Student: The target is the replication protein A 14 kDa subunit-like protein from Centruroides: MDGYSNQTTKYRINGTLLPQYQGKNVCLLGYVIQRDPNGMSFKLKASDNQIVVIQMKEPIQDSLEGLVEVQGTVTPRNSVLCDHYIEFPTDMASNFDANLYNEAVQLMARYPNYYITF

The starting minibinder is: EFDFDGAIKFNLVIKDPDGELHLVLVKVDGDDIEVKIVDEDDDIDEDIIIKIAKKAIKYIKAMKDKFPLETIFDDDDDDGKYFVIYKFDDDDN

Co-folded model of the target and the binder:
Amino acid sequence: MDGYSNQTTKYRINGTLLPQYQGKNVCLLGYVIQRDPNGMSFKLKASDNQIVVIQMKEPIQDSLEGLVEVQGTVTPRNSVLCDHYIEFPTDMASNFDANLYNEAVQLMARYPNYYITF
Amino acid sequence: EFDFDGAIKFNLVIKDPDGELHLVLVKVDGDDIEVKIVDEDDDIDEDIIIKIAKKAIKYIKAMKDKFPLETIFDDDDDDGKYFVIYKFDDDDN
């Protein structure tokens, strides 16, 4: 198949941008602050300090903590249905500047035509 | 070219020492580095952008197998701080 014609943009967002991206594929980076005991959801503190519910398709099997990037689809309830998540190593997480990242996300949202897509 | 294997494209967000943010699109094709300053009224020095872009490319190449496709780097330099929003074209995700 023509993979290049089927590529979907994953928009890097913060919590405040969620309502504008319903139904779209997003990347949401933040800190895990709470995890439901059944492993089917957790809460992520985004770079703008908004708390976002992450819904899992499968129960989380391992510990999940620290700085995490969630890739998924924004639901009509402004949660993110997780397709994939990546845990950052502690040394990268300790150097992460959330305020600068949030400034970068907000700047990029003003120029969507310059987004790099899959 | 409909299949753009081997080329790297990323957004570079630079926070200069004065605290101003600059958005730059970087395209790397082999040894060629092309930069595009998104805001045409932006007066950031292109030599500074190229210097930072080269550092960012080095990090991306060294780290791409270890980190997510949209890897973010925060590196302090006398030219300011910067963030790299790297995306590697991968259909597995």
């Amino acid at each position: 198949m023509d993979g290049y014609s089927n590529q979907t943009t994953k928009y890097r967002i913060n919590g405040t941008l969620l309502p504008q991206y319903q139904g779209k594929n997003v990347c949401l980076l933040g800190y895990v602050i709470q995890r439901d005991p059944n492993g089917m959801s957790f809460k992520l503190k985004a770079s703008d300090n908004q708390i976002v519910v992450i819904q899992m398709k499968e129960p989380i099997q391992d510990s999940l903590e620290g700085l995490v990037e969630v890739q998924g689809t924004v639901t009509p309830r402004n949660s993110v249905l997780c397709d994939h998540y990546i845990e950052f190593p502690t040394d990268m997480a300790s150097n992460f500047d959330a305020n600068l990242y949030n400034e970068a996300v907000q700047l990029m949202a003003r120029y969507p035509n310059y987004y790099i897509t899959f | 070219e409909f299949d753009f294997d081997g080329a790297i494209k990323f957004n570079l967000v630079i926070k200069d020492p004065d605290g101003e943010l600059h958005l730059v699109l970087v395209k790397v094709d082999g040894d060629d580095i092309e930069v595009k300053i998104v805001d045409e009224d932006d007066d950031i020095d292109e030599d500074i952008i190229i210097k930072i872009a080269k550092k960012a490319i080095k990090y991306i190449k060294a780290m791409k197998d270890k980190f997510p496709l949209e890897t973010i780097f925060d590196d302090d330099d006398d030219d300011g701080k910067y963030f790299v929003i790297y995306k590697f074209d991968d259909d597995d995700n």

Tutor: All structures here are computed, and every change in binding reflects a model's judgment of the interface, not a measurement.

Student: The first step is D74T/F83V. Binder D74 has no stable contact, while F83 rests on target L100, Y101 and A104. Does this variant lose predicted affinity?

Tutor: No, it gains a great deal and becomes the baseline. V83 keeps the same partners. T74 hydrogen-bonds to the backbone of target N95 and D97 and lies against F96, D97 and L100. Threonine plausibly suits this acidic loop better than a negative charge does, though either edit could contribute.

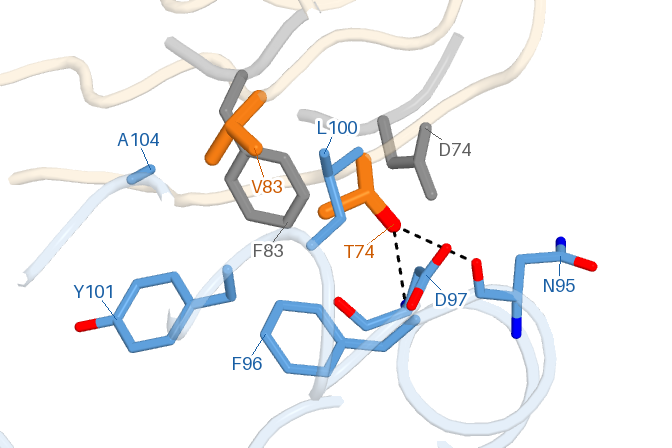
D74T/F83V beside target N95, F96, D97, L100, Y101 and A104, with old side chains gray, new ones orange and target residues blue. Here and below, any dashes link polar atoms that lie close in one sampled model; the text follows the consensus of the predictions, so the two can differ.

Student: V26G/T74D: good idea or bad idea for binding? V26 grazes target F118, and T74 holds the N95 to D97 loop.

Tutor: Bad idea; predicted binding drops sharply. The binder shifts, G26 has no lasting contact, and D74 only brushes target N95. The lost hydrogen bonds probably matter, but glycine may also loosen its strand.

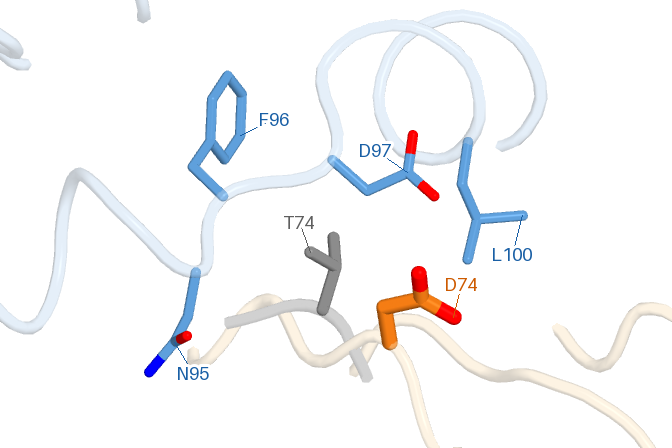
T74D beside target N95, F96, D97 and L100.

Student: Up, down or flat for K15F/E70D? K15 touches target L100 and forms a salt bridge with E103. E70 pairs with target R12 and hydrogen-bonds to Q71, near the like-charged E69.

Tutor: Far down in the prediction, with no reliable placement of the binder. Phenylalanine cannot form a salt bridge and aspartate has less reach, but those explanations are only inferences.

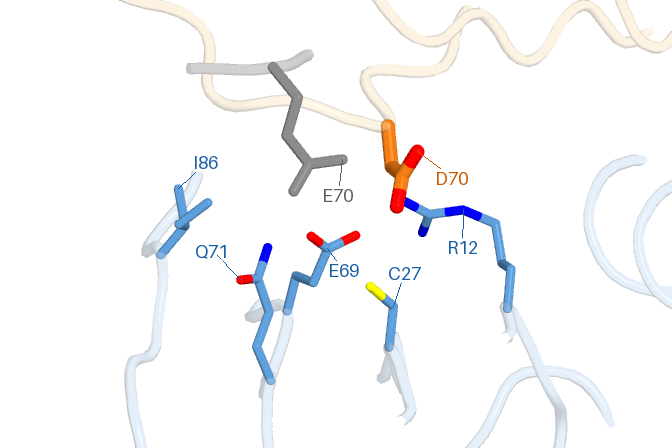
E70D, overlaid on the baseline pose, near target R12, E69, Q71 and I86.

Student: L21 leans on target E103, and I72 on target R12 and Y101. If built, would L21A/I72K beat the baseline?

Tutor: Probably not; it is predicted to fall far short. A21 only skims target E103 and L107, and K72 finds no stable partner. Alanine offers less surface, and lysine may be repelled by target R12.

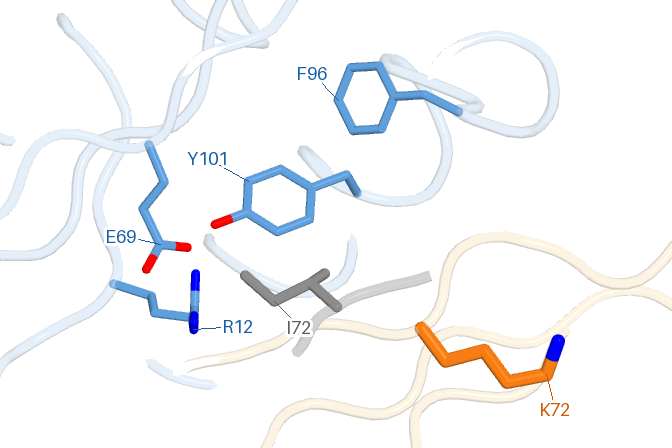
I72K near target R12, E69, F96 and Y101.

Student: Is L25M/T74R expected to enhance or reduce affinity? L25 sits against target Y114 and F118, and T74 binds the loop backbone.

Tutor: It is expected to reduce it. M25 keeps both partners and adds target T117, whereas R74 loses hold of the loop. That points to position 74, where the long arginine seems unable to replace threonine's close hydrogen bonds.

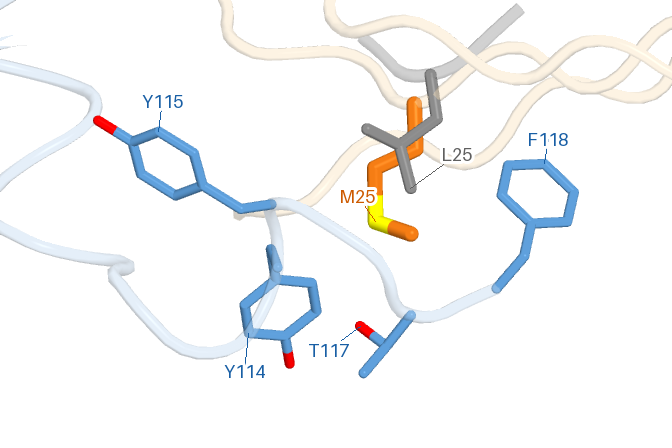
L25M beside target Y114, Y115, T117 and F118.

Student: V13 touches target A104, and K81 is just within reach of target D97 and L100. Does V13G/K81H lose affinity?

Tutor: Yes, the predicted loss is large. H81 hydrogen-bonds to target D97 and meets L100, but G13 has no stable contact. Removing valine probably leaves a gap against the target helix.

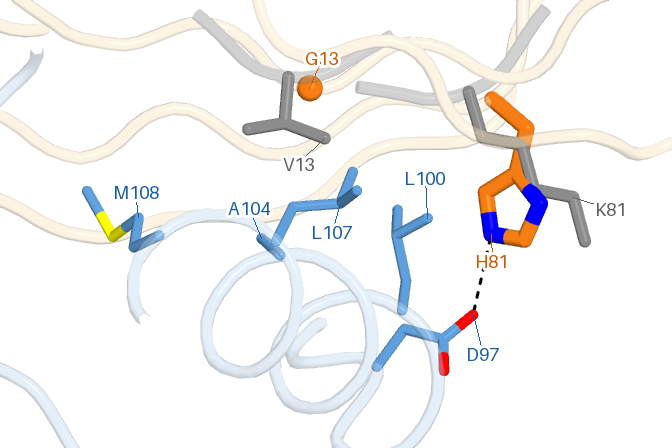
V13G/K81H near target D97, L100, A104, L107 and M108.

Student: Is L21M/K27V/Y59R/V83A a good or bad idea? On the target, L21 touches E103, K27 touches F118, Y59 grazes M92, and V83 covers L100, Y101 and A104.

Tutor: A bad one; modelled binding drops. M21 keeps its partner, V27 and R59 lose theirs, and A83 reaches only target L100. Alanine may be too small there, though the other edits could share the blame.

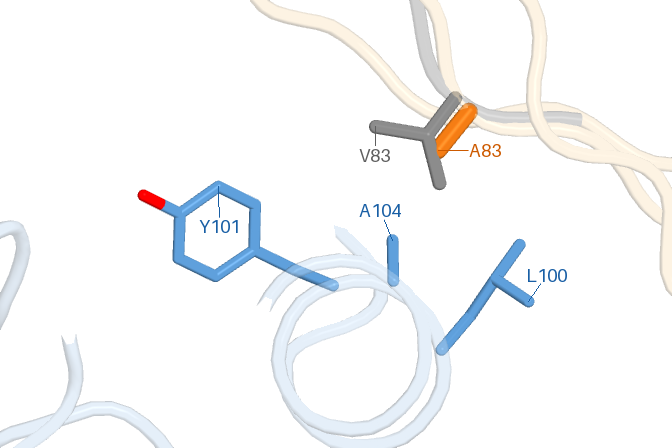
V83A beside target L100, Y101 and A104.

Student: Up, down or flat for L21E/F67Q/I72V/Y82K? L21 meets target E103, and F67 covers target I86, F88, P89 and M92. I72 meets target R12 and Y101, and Y82 brushes L100.

Tutor: Steeply down, by prediction, and the binder's position becomes uncertain. Glutamate beside target E103 and glutamine on a hydrophobic patch are both plausible causes.

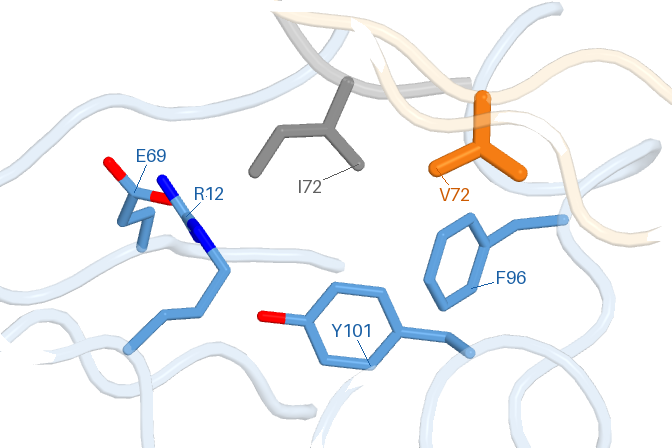
I72V, overlaid on the baseline pose, near target R12, E69, F96 and Y101.

Student: Would V13D/L21K/L25A/E34I beat the baseline if made? The old residues touch, respectively, target A104, E103, Y114 with F118, and F118.

Tutor: Probably not; it looks far weaker, and the model cannot settle on a complex. D13 would put charge on a nonpolar surface, and A25 would offer the aromatic rings little, but neither effect is isolated.

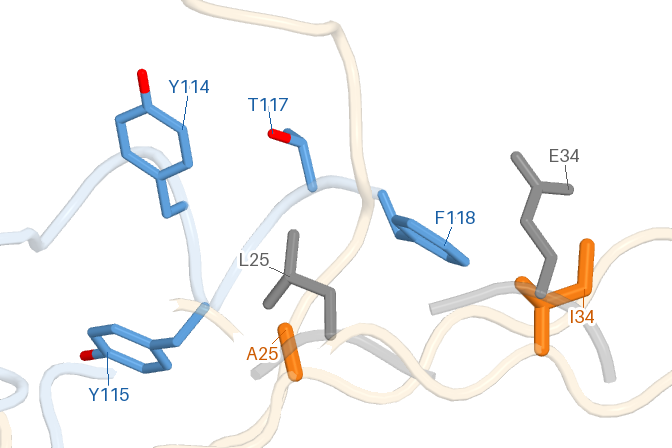
L25A/E34I, overlaid on the baseline pose, near target Y114, Y115, T117 and F118.

Student: Should L25M/D41E enhance or reduce affinity? L25 lies against target Y114 and F118, while D41 has no regular partner.

Tutor: It is expected to enhance it, and this is the new baseline. M25 adds target I116, and E41 stays clear of the interface. Flexible methionine may fit the target's tail better, which would implicate T74R in the earlier loss, although D41E could act indirectly.

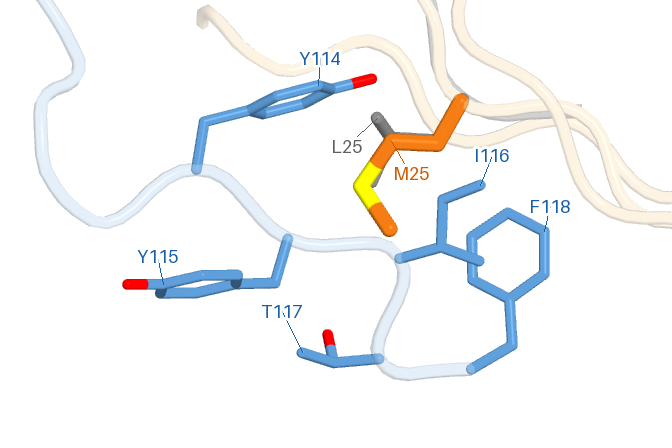
L25M beside target Y114, Y115, I116, T117 and F118.

Student: Does K15E/L23V lose affinity? K15 has its salt bridge to target E103, and L23 spans target L107, M108 and Y111.

Tutor: Yes, heavily, according to the model. E15 loses the bridge and hardly reaches target L100, while V23 no longer reaches Y111. Charge reversal and the shorter side chain could both hurt.

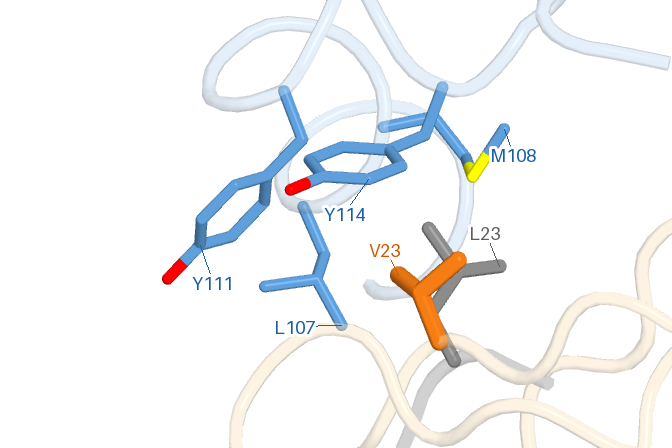
L23V beside target L107, M108, Y111 and Y114.

Student: F10R/V26T/Y82F/I85F: good or bad for binding? F10 has no stable contact, V26 and Y82 graze target F118 and L100 respectively, and I85 sits against target R12 and M108.

Tutor: Bad; predicted binding falls a long way, leaving no trustworthy pose. F85 might crowd the interface, or R10 might disturb the binder's fold. There are no dependable contacts to decide it.

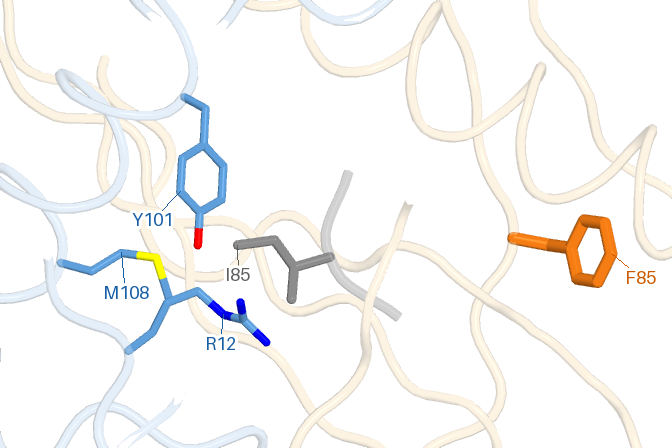
I85F, overlaid on the baseline pose, near target R12, Y101 and M108.

Student: Up, down or flat for K15R/L23N/E34P/I85L? On the target, K15 pairs with E103, L23 spans L107, M108 and Y111, E34 touches F118, and I85 meets R12 and M108.

Tutor: Well down in the prediction, with the arrangement unresolved. Asparagine is a poor match for a hydrophobic patch and proline disrupts strands, so the milder edits cannot be judged.

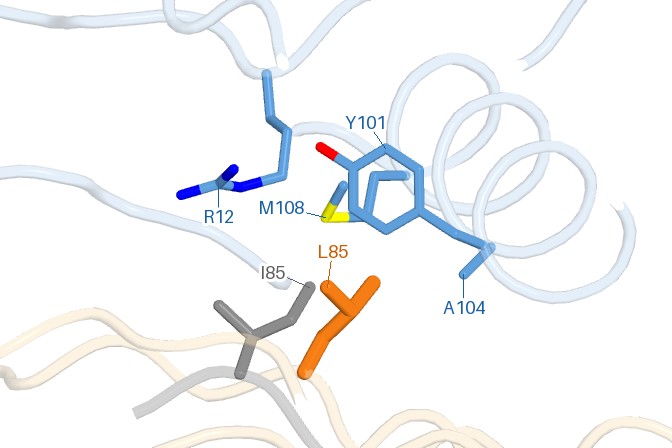
I85L near target R12, Y101, A104 and M108.

Student: N11 touches target M108, V35 grazes F118, and F67 rests on P89 and M92. E70 touches target I86, close to the like-charged E69. Would N11I/V35Y/F67Y/E70I beat the baseline?

Tutor: Most likely yes, so it becomes the baseline. I11 adds target Y114, Y35 has no lasting contact, and Y67 keeps its partners. I70 settles against target F88, P89 and M92, and binder T71 now hydrogen-bonds to target R12. More nonpolar contact and less repulsion may explain the predicted gain, but no single edit can claim it.

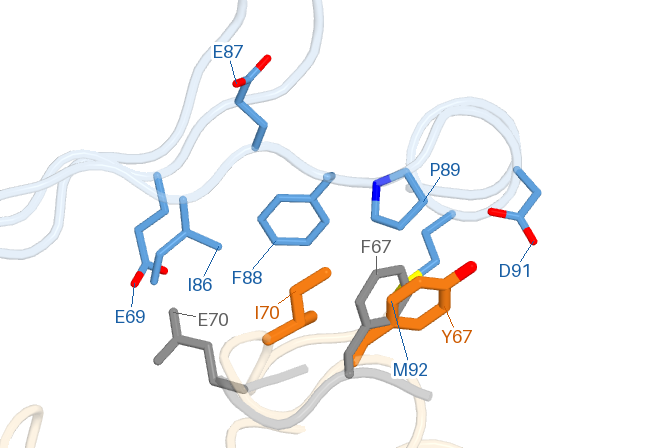
F67Y/E70I near target E69, I86, F88, P89 and M92.

Student: Is F10M/L69T/I85A/D90E expected to enhance or reduce affinity? Binder F10 brushes target F118, L69 touches I86, and I85 meets R12 and M108. D90 has no stable partner.

Tutor: Neither, so the baseline stays. M10 and E90 make no lasting contact, T69 still touches target I86, and A85 only skims R12. Position 85 apparently contributes less than its contacts suggest.

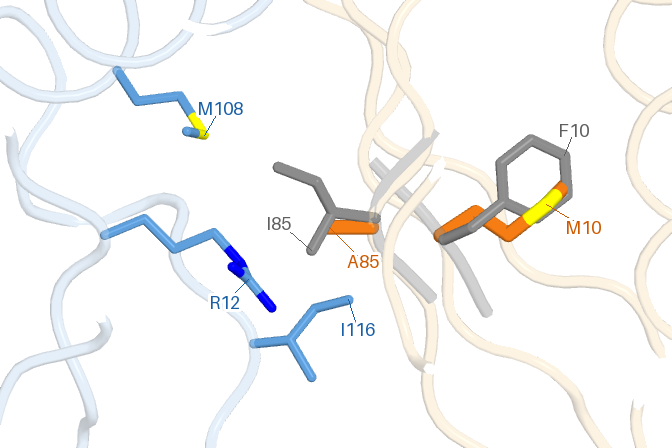
F10M/I85A near target R12, M108 and I116.

Student: Does M25F/D91Y lose affinity? M25 lies on target Y114 and F118, and binder D91 grazes target Y4.

Tutor: No, predicted affinity is preserved, and the baseline stands. F25 keeps both aromatic partners, while Y91 has none. Position 25 seems to accept more than one large hydrophobic shape.

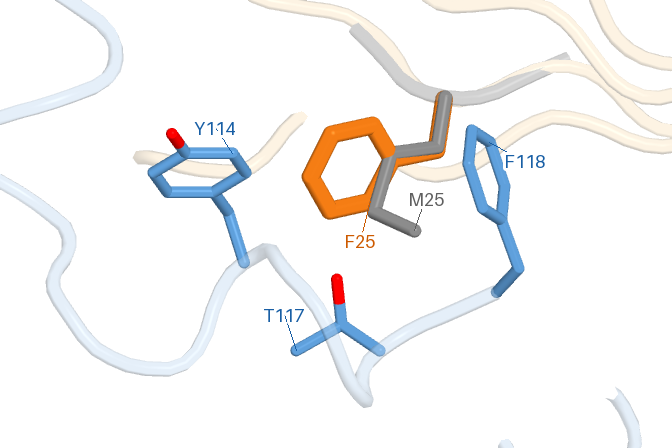
M25F beside target Y114, T117 and F118.

Student: Is D32K/D39N a good or bad idea? D32 has no regular contact, and D39 touches and hydrogen-bonds to target Y111.

Tutor: Neither, really; modelled binding holds steady, and the edits are not kept. K32 stays clear, and N39 touches target Y111 without the hydrogen bond, which therefore seems dispensable.

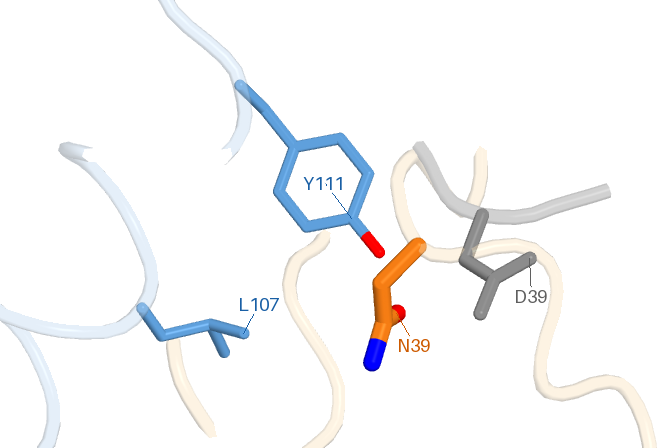
D39N beside target L107 and Y111.

Student: Up, down or flat for I11W/V13E/I70L/I85Y? On the target, I11 meets M108 and Y114, V13 meets A104, I70 covers F88, P89 and M92, and I85 touches R12 and M108.

Tutor: Far down, the model says, with no credible docking. The large rings may crowd target M108, and E13 would bring charge to a nonpolar spot.

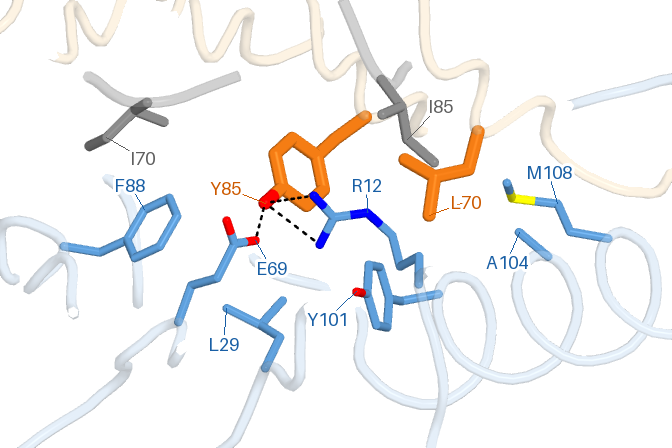
I70L/I85Y near target R12, L29, E69, F88, Y101, A104 and M108.

Student: V13 sits on target A104, and L21 on target E103. If built, would V13E/L21I beat the baseline?

Tutor: Probably not; it is predicted to be far weaker and has no dependable pose. L21I is chemically mild, so V13E is the likelier cause. Every variant with glycine or an acid at 13 fares badly, though each carries other edits.

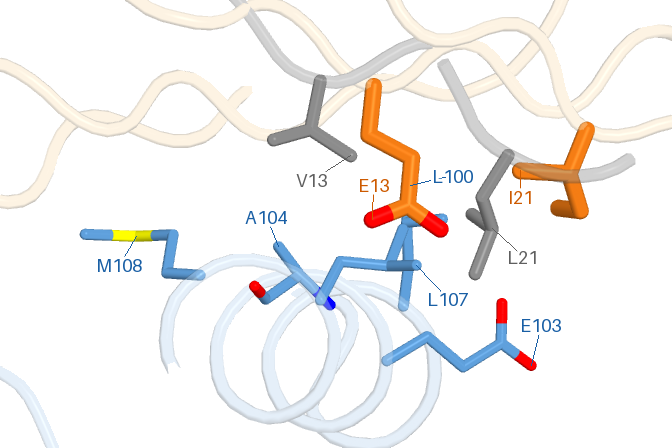
V13E/L21I near target L100, E103, A104, L107 and M108.

Student: Which design is best overall?

Tutor: The one carrying D74T/F83V, L25M/D41E and N11I/V35Y/F67Y/E70I. It is predicted to bind far better than the start, with a confidently modelled interface: EFDFDGAIKFILVIKDPDGELHLVMVKVDGDDIEYKIVDEEDDIDEDIIIKIAKKAIKYIKAMKDKYPLITIFTDDDDDGKYVVIYKFDDDDN

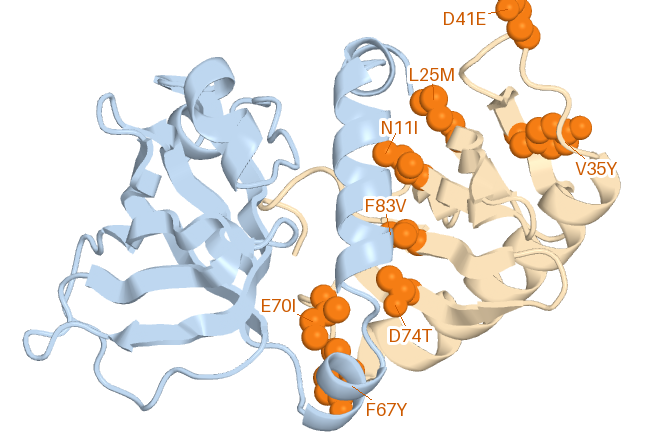
The final complex, with the target pale blue, the binder pale orange and side chains that differ from the start as orange spheres.

Student: What does this target want from a binder?

Tutor: The predictions favor a largely hydrophobic sheet against the target's L100 to M108 helix, with isoleucine at binder position 11, valine at 13 and 83, and leucine at 21 and 23. They also favor methionine or phenylalanine at 25 against target Y114 and F118, an aromatic at 67 and isoleucine at 70 over target P89 and M92, and isoleucine at 72 beside target R12 and Y101. The favored polar anchors are T74 on the target's N95 and D97 backbone and K15 paired with target E103.

They disfavor glycine or acids at 13, loss of the positive charge at 15, charged residues at 72 or 74, and smaller side chains at 23. Position 85 tolerates alanine, while aromatics there appear only in much poorer variants. Because the edits come in groups, each of these preferences remains an inference.